User: The site on the chemotaxis protein CheW from Catenovulum agarivorans is mostly strand, with greasy isoleucines and valines lying among charged side chains. How does a nanobody cover the greasy parts while accommodating the polar ones?

The target sequence is: MNKWVAFLINDTRYCCNIQQIKEVIPYSACNPFPGSNEYAEGILNIRGEIITIISGEKLLCDKNITQQNNILIIENDRQERIGLTVDKVDRIVEFDPAEIDTGVDTTSPNTTWVIGTINDANDLTVVVDFADLAAQQSSEVE

The starting nanobody is: QVQLQESGGGLVQPGGSLRLSCAASGTIIEIYNMGWYRQAPGKERELVASINFKDRTNYAESVEGRFTISRDNVKNTLYLQMNSLKPEDTAMYYCRDVYGSSWGQGTQVTVSS

Here is the predicted structure of the unmutated complex.
Amino acid sequence: MNKWVAFLINDTRYCCNIQQIKEVIPYSACNPFPGSNEYAEGILNIRGEIITIISGEKLLCDKNITQQNNILIIENDRQERIGLTVDKVDRIVEFDPAEIDTGVDTTSPNTTWVIGTINDANDLTVVVDFADLAAQQSSEVE
Amino acid sequence: QVQLQESGGGLVQPGGSLRLSCAASGTIIEIYNMGWYRQAPGKERELVASINFKDRTNYAESVEGRFTISRDNVKNTLYLQMNSLKPEDTAMYYCRDVYGSSWGQGTQVTVSS
Repeated sequence: MNKWVAFLINDTRYCCNIQQIKEVIPYSACNPFPGSNEYAEGILNIRGEIITIISGEKLLCDKNITQQNNILIIENDRQERIGLTVDKVDRIVEFDPAEIDTGVDTTSPNTTWVIGTINDANDLTVVVDFADLAAQQSSEVE
Repeated sequence: QVQLQESGGGLVQPGGSLRLSCAASGTIIEIYNMGWYRQAPGKERELVASINFKDRTNYAESVEGRFTISRDNVKNTLYLQMNSLKPEDTAMYYCRDVYGSSWGQGTQVTVSS
């Protein structure tokens, strides 16, 4: 699918393929959960489902200074879910994955999840792939 | 600030049709899970229909097949097409982000012979 959800973290625009996102919700303060995951903020009960919430700013920028206004509920093909806080969701954009520049240095401090960039007019957007995020972070937290 | 304004209600005979509108500002309804709710006198509000950013829709059993939720992303407007209206559909109708916290004034739908 050629639709992508664009979101902002610390003045950097990111996008993730819409197929990896179950839903976008307003930010809610989560219940702290004792653990060793450096990105975890806690857990939320979302319609009867307990979901681990991690900080997008820490994950992608190694910072924790901006106000988060949305949570992306990320879901993989095995229906494992994790919430990622972001500063805000900007819009849904459409582009072909072939347009992604995979050989260019990104402006993102943490490149673990980065697959490339796309340049739309005056905005450089960092493309991320969260296919393994829920599985990796759930194993480390749980 | 997010503002949602419902309109399109009115008095209609059983079997008639109405189309409700929800004009949004201060937000982009395309990216959220949006819903229509209704509240009859003395009853709790209930979700009638919802549509998410992937265009997946859900309907209350009592309206399935008669009501259709849709949106126009250019106009930033949510719609509820209400066909084959019944007296039990009489209620105040509201739109909202399903995860949101505030309600507008709503629009009254009255189905009577």

Reply: We can compare each change with the reference, meaning the best design so far. Every structure here, and every gain, loss or tie, is a computational estimate rather than a measurement. Residues are numbered sequentially along each chain, without an antibody scheme.

User: Binder K54, in CDR2, lies against target I18 and hydrogen-bonds to the backbone of target I21. Does K54Y show enhanced affinity over the reference?

Reply: No, predicted affinity is diminished. The variant has no reliable pose, so the cause is uncertain, but tyrosine may be too bulky to make that backbone bond.

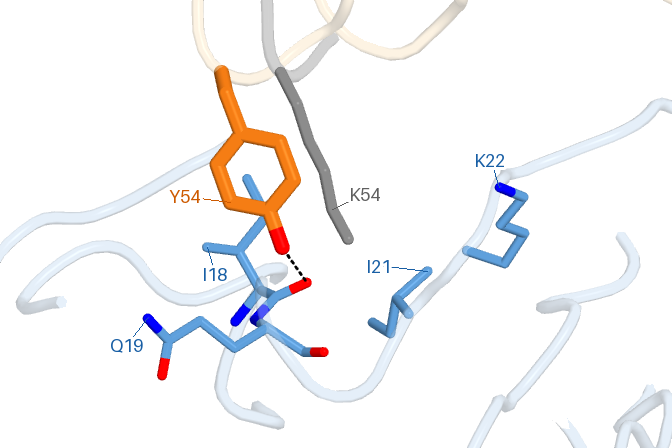
K54Y near target I18 and I21, with the old side chain gray, the new one orange and target residues blue. The close-ups each come from a single predicted structure, whose polar contacts are dashed; some don't hold up in repeat predictions, and the text doesn't count them.

User: Binder Y99, in CDR3, hydrogen-bonds to target E23 and R47 and rests against both, plus I25. How would binding shift with Y99S?

Reply: It would probably not shift. Serine keeps both hydrogen bonds and the I25 contact, suggesting that the hydroxyl matters more than the ring. The reference keeps tyrosine.

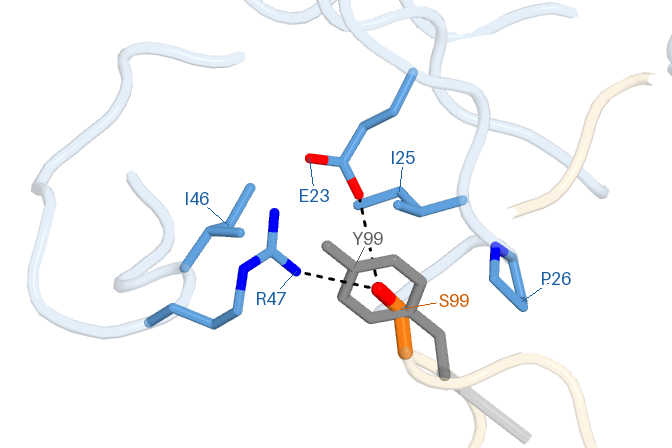
Y99S beside target E23, I25 and R47.

User: Binder Y32, in CDR1, leans on target V24. Is Y32L a neutral change?

Reply: Yes, it is predicted to be neutral, and is not kept. Leucine makes no lasting target contact, so the ring's contact with V24 seems to be worth little.

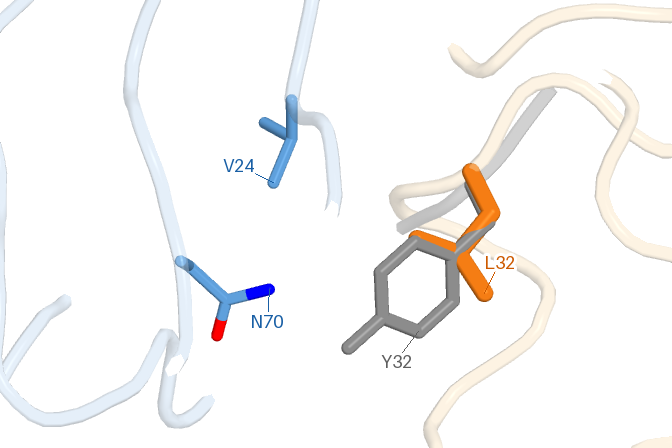
Y32L near target V24 and N70.

User: Binder F53, in CDR2, spreads over target I18, I21, K22, E23 and I92. Would F53V be a step backward?

Reply: No, in the model it is more like standing still, so F53 stays. Valine reaches only I18. Elsewhere, binder N33 gains a hydrogen bond to target E23, while binder Y99 stops packing against target R47. The gain may offset the losses.

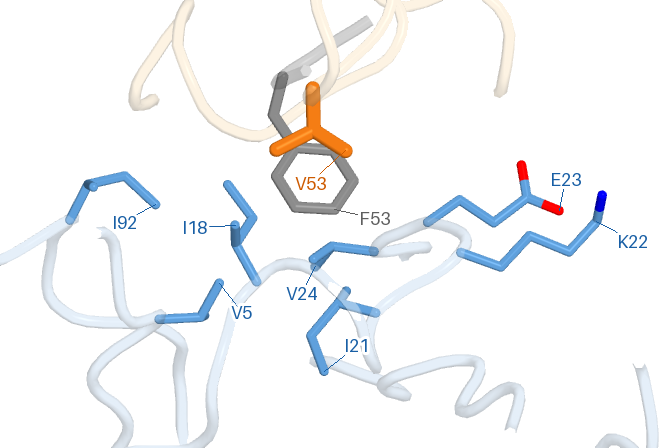
F53V among target I18, I21, K22, E23 and I92.

User: Binder D97, in CDR3, just grazes target P26. Does D97N retain, exceed or fall short of the reference's binding?

Reply: It is predicted to retain it, and the reference stands. Asparagine has no persistent target contact, but it preserves aspartate's size and polarity, so the charge itself looks dispensable at this stage.

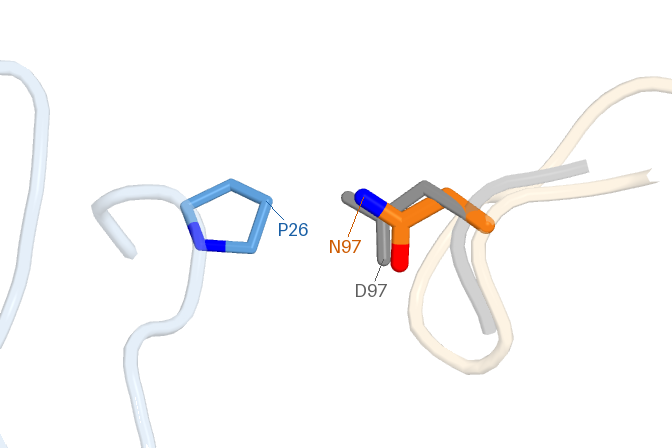
D97N near target P26.

User: Back to binder Y32, resting on target V24. Does Y32R enhance affinity?

Reply: No, computed affinity drops, and no dependable pose emerges. Since leucine is tolerated, a long, charged side chain may be a poor neighbor for the hydrophobic V24.

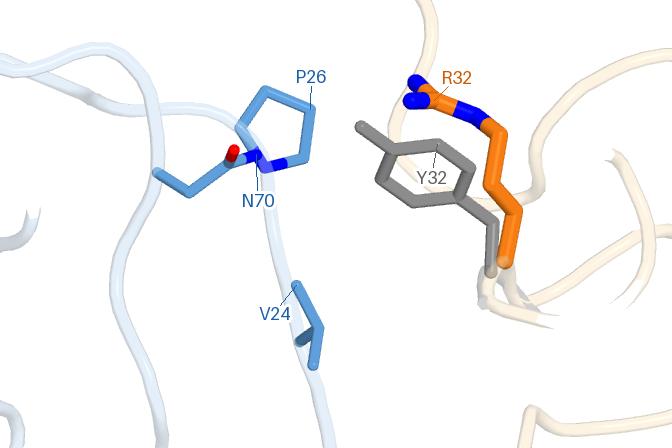
Y32R laid onto the earlier design's pose, near target V24, P26 and N70.

User: How would binding shift if Y99R replaced the binder tyrosine that bonds to target E23 and R47?

Reply: It would likely weaken. The model cannot place this variant with confidence. Arginine could in principle pair with E23, but it removes the hydroxyl and brings a positive charge close to R47.

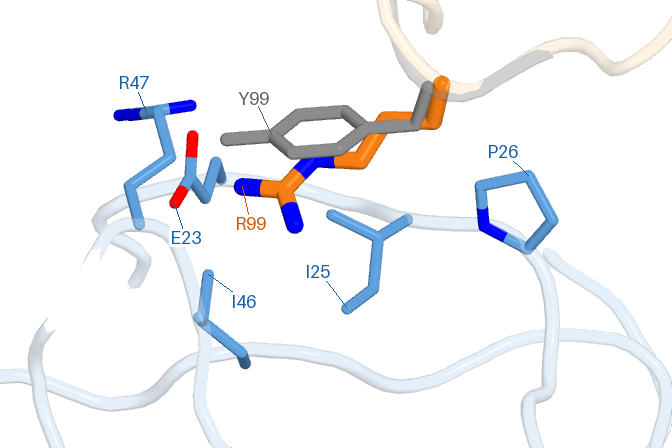
Y99R laid onto the earlier design's pose, near target E23, I25 and R47.

User: Is F53L neutral, given the binder ring's contacts from target I18 across to I92?

Reply: No, it is predicted to be beneficial, and becomes the reference. Leucine touches just I18 and I92. It may suit these isoleucines by reaching farther than valine, without pressing a ring against the charged K22 and E23.

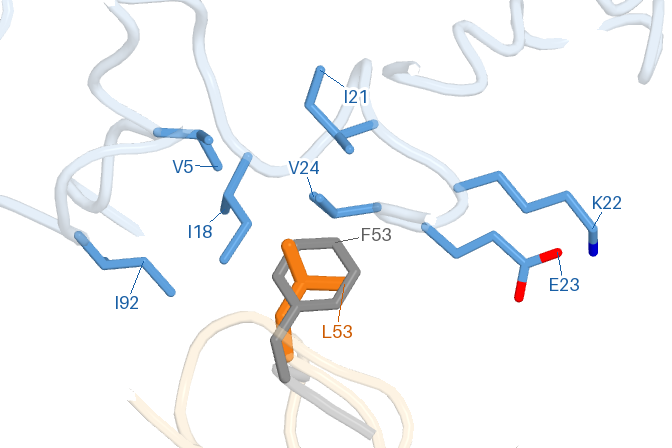
F53L among target I18, K22, E23 and I92.

User: Binder N33, in CDR1, brushes target E23 and R47. Would N33F be a step backward?

Reply: Yes, predicted binding worsens sharply, with no trustworthy pose. A large nonpolar ring probably crowds these charged residues while offering them no hydrogen bonds.

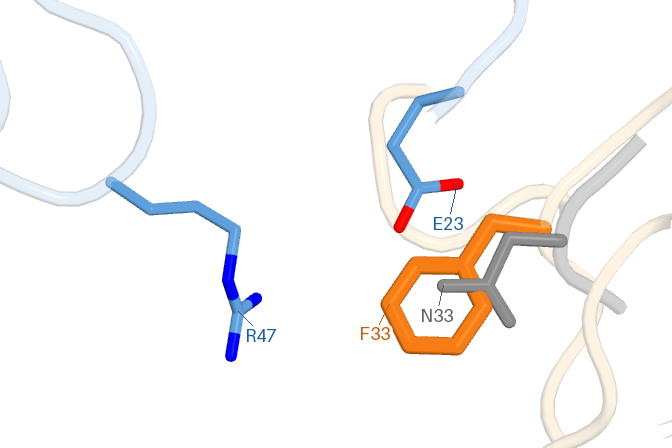
N33F beside target E23 and R47.

User: In the current reference, binder Y32 sits on target V24 and also hydrogen-bonds to target N70. Does Y32V retain, exceed or fall short of that design's binding?

Reply: It exceeds it in the prediction, so V32 joins L53 in the reference. Valine only skims V24, and binder L53 loses target I92. However, binder I31 now packs against target V5 and V24, and binder D97 against target P26. A compact, beta-branched residue may let its neighbors settle closer in a way that leucine does not.

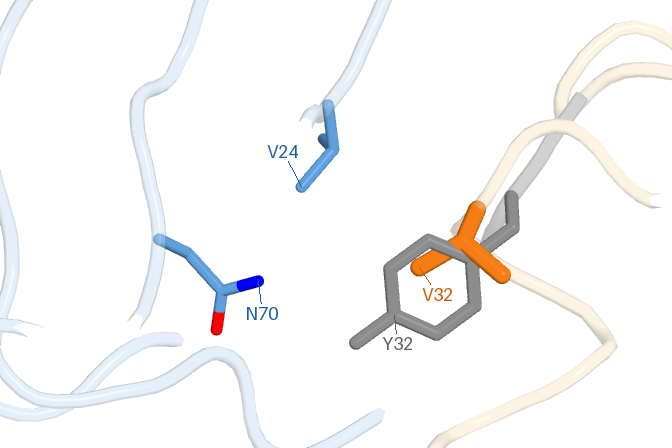
Y32V near target V24 and N70.

User: Binder E30, in CDR1, lies against target I92. Does E30Q enhance affinity?

Reply: No, modelled affinity is diminished. Glutamine still meets I92, but binder I31 loses target V5. The charge may help position the loop, though the contacts do not show how.

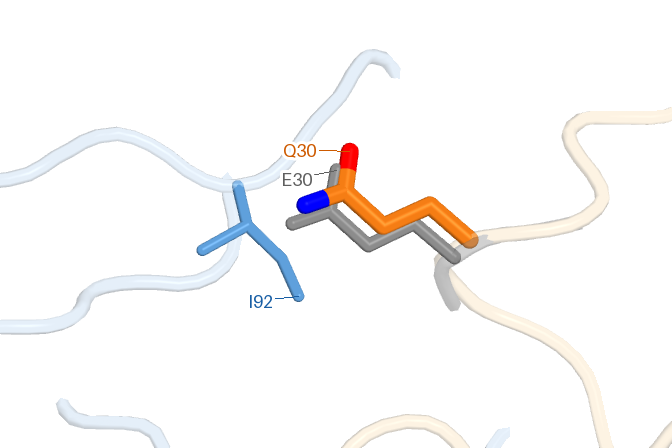
E30Q beside target I92.

User: Binder D97 now rests on target P26. How would binding shift with D97A?

Reply: It would likely weaken a great deal, and the pose becomes uncertain. Given the earlier tolerance of asparagine, a polar group of this size may support the CDR3 conformation, which a methyl cannot.

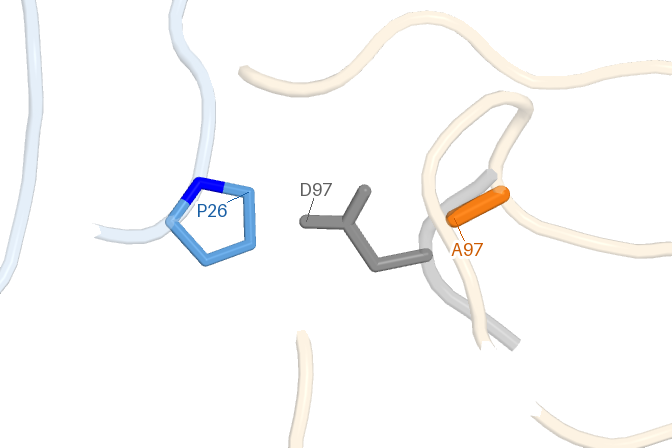
D97A near target P26.

User: Binder V98, in CDR3, has only a glancing contact with target R47. Is V98P neutral?

Reply: No, it is predicted to be strongly detrimental. Proline holds no stable target contact, and binder I31 loses target V5. Proline restricts the backbone and removes its amide hydrogen, which may distort the loop between D97 and Y99.

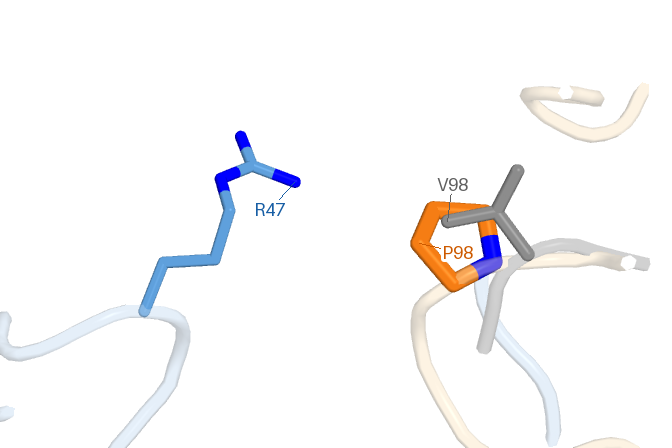
V98P near target R47.

User: Would E30N, at the binder glutamate that covers target I92, be a step backward?

Reply: Yes, computed binding is much worse. Asparagine hardly reaches I92, binder I31 loses target V5, and binder D97 loses target P26. Alongside glutamine, this suggests that both length and charge count.

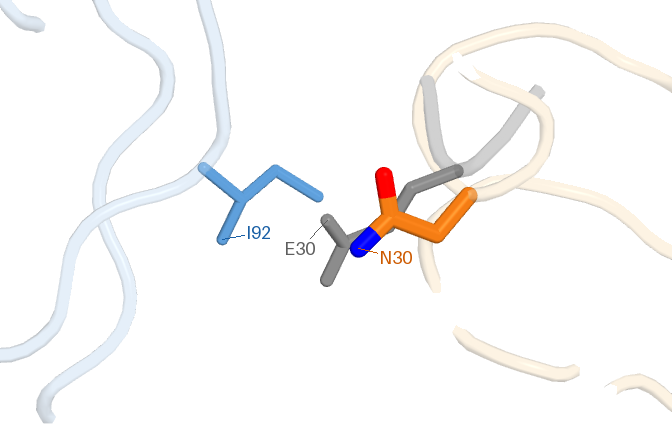
E30N beside target I92.

User: Binder Y99 now bonds to target E23 and R47 and lies against those two, I25, P26 and I46. Does Y99G retain, exceed or fall short of the reference's binding?

Reply: It falls far short in the prediction. Glycine makes only faint contact with I25, P26 and R47, and both hydrogen bonds vanish. Binder I31 and D97 also lose target V5 and P26, respectively. Removing the side chain seems to loosen the wider interface.

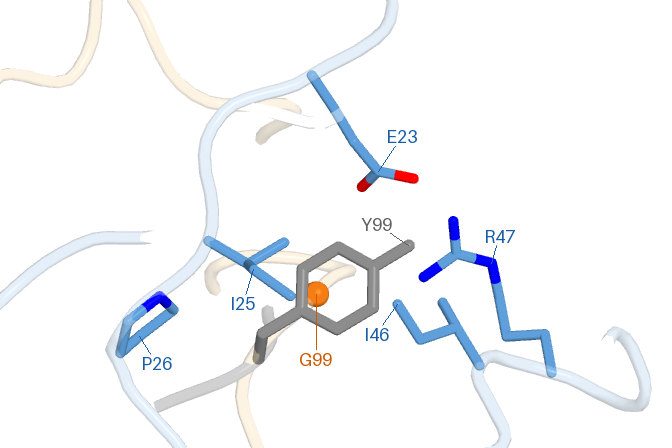
Y99G among target E23, I25, P26, I46 and R47.

User: Does Y99L, replacing that same hydrogen-bonding tyrosine, enhance affinity?

Reply: No, predicted affinity is greatly diminished. Leucine packs against target I25, I46 and R47 but forms neither hydrogen bond, and binder I31 loses target V5. Serine's tie, though on an earlier design, points to the hydroxyl as the missing piece.

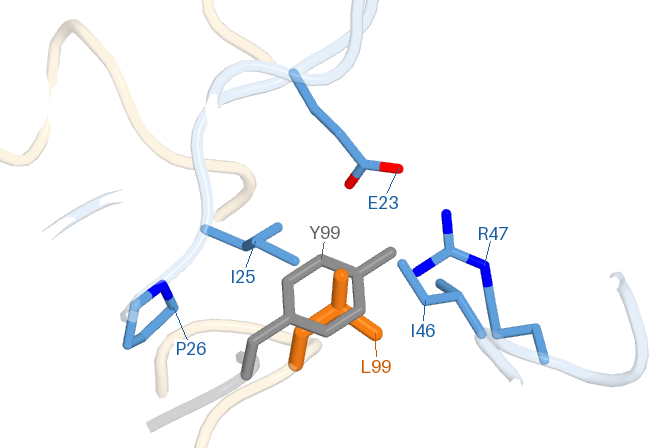
Y99L among target E23, I25, I46 and R47.

User: Binder K54 still touches target I18 and bonds to the backbone of target I21. How would binding shift with K54H?

Reply: It would probably strengthen, and H54 enters the reference. Histidine keeps both interactions, so the contacts alone do not explain the gain. Its ring is less flexible than lysine and smaller than tyrosine, and may present a hydrogen-bonding nitrogen at the right distance.

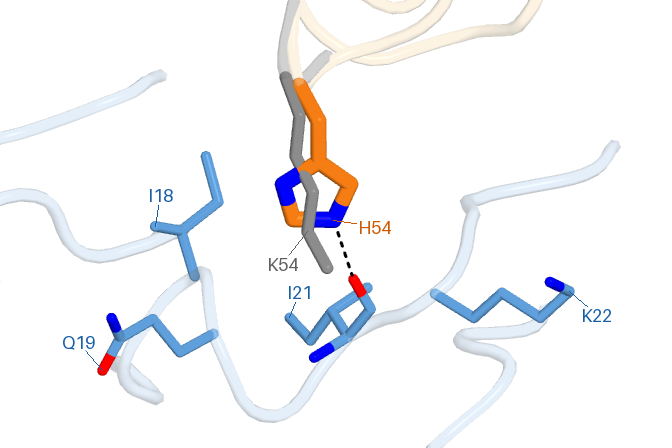
K54H near target I18 and I21.

User: Binder I28, in CDR1, rests against target D90. Is I28N neutral?

Reply: Yes, neutral as modelled, so I28 stays. Asparagine swaps the packing for a hydrogen bond to the D90 backbone, while binder Y99 loses its packing against target R47. These effects may roughly cancel.

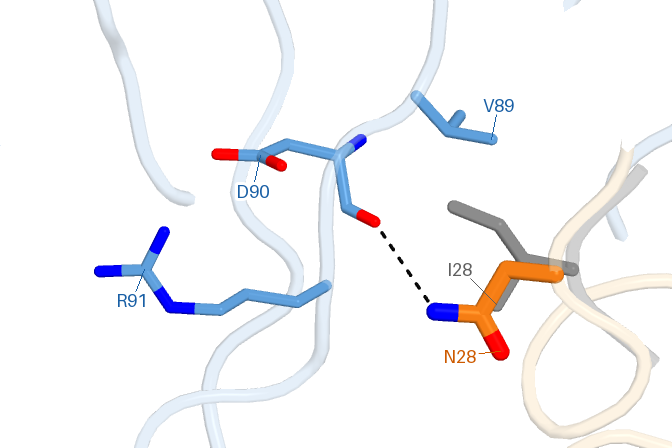
I28N beside target V89, D90 and R91.

User: Which design is best overall?

Reply: The one carrying Y32V/F53L/K54H. It is predicted to bind far better than the starting nanobody, although its modelled interface is only moderately confident.

Its sequence is: QVQLQESGGGLVQPGGSLRLSCAASGTIIEIVNMGWYRQAPGKERELVASINLHDRTNYAESVEGRFTISRDNVKNTLYLQMNSLKPEDTAMYYCRDVYGSSWGQGTQVTVSS

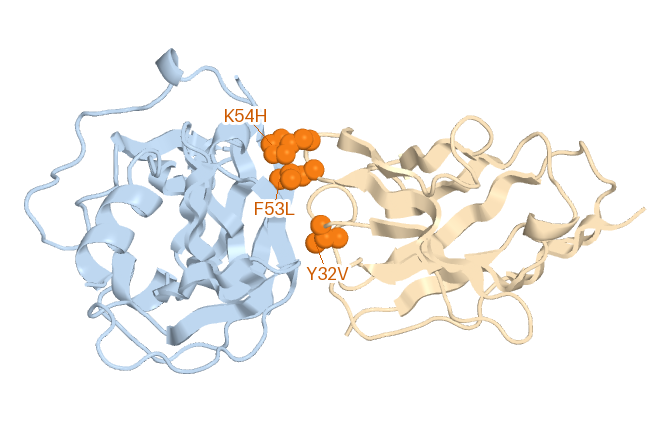
The whole final complex, with the target pale blue, the binder pale orange and the side chains that differ from the start as orange spheres.

User: So what does this target want from a binder?

Reply: In CDR3, the predictions favor a hydroxyl at binder position 99 that bonds to target E23 and R47, with tyrosine also covering target I25, P26 and I46. They favor aspartate, or perhaps asparagine, at binder 97 beside target P26.

In CDR1, they favor glutamate at binder 30 against target I92, and a compact valine at 32. Binder I31, never varied, supplies hydrophobic contact with target V24, V89, R91 and I92, while the small, polar binder N33 bonds to the backbone of target V24. Binder 28 accepts either isoleucine or asparagine.

In CDR2, they favor leucine at binder 53 against target I18, and histidine at 54, touching I18 and bonding to the backbone of target I21.

On the binder, the predictions argue against arginine at 32 or 99, phenylalanine at 33, tyrosine at 54, alanine at 97 and proline at 98, and against giving up the glutamate at 30 or the hydroxyl at 99. Overall, they favor modest aliphatic side chains near the target's greasy residues and well-placed polar groups at its charges and exposed backbone.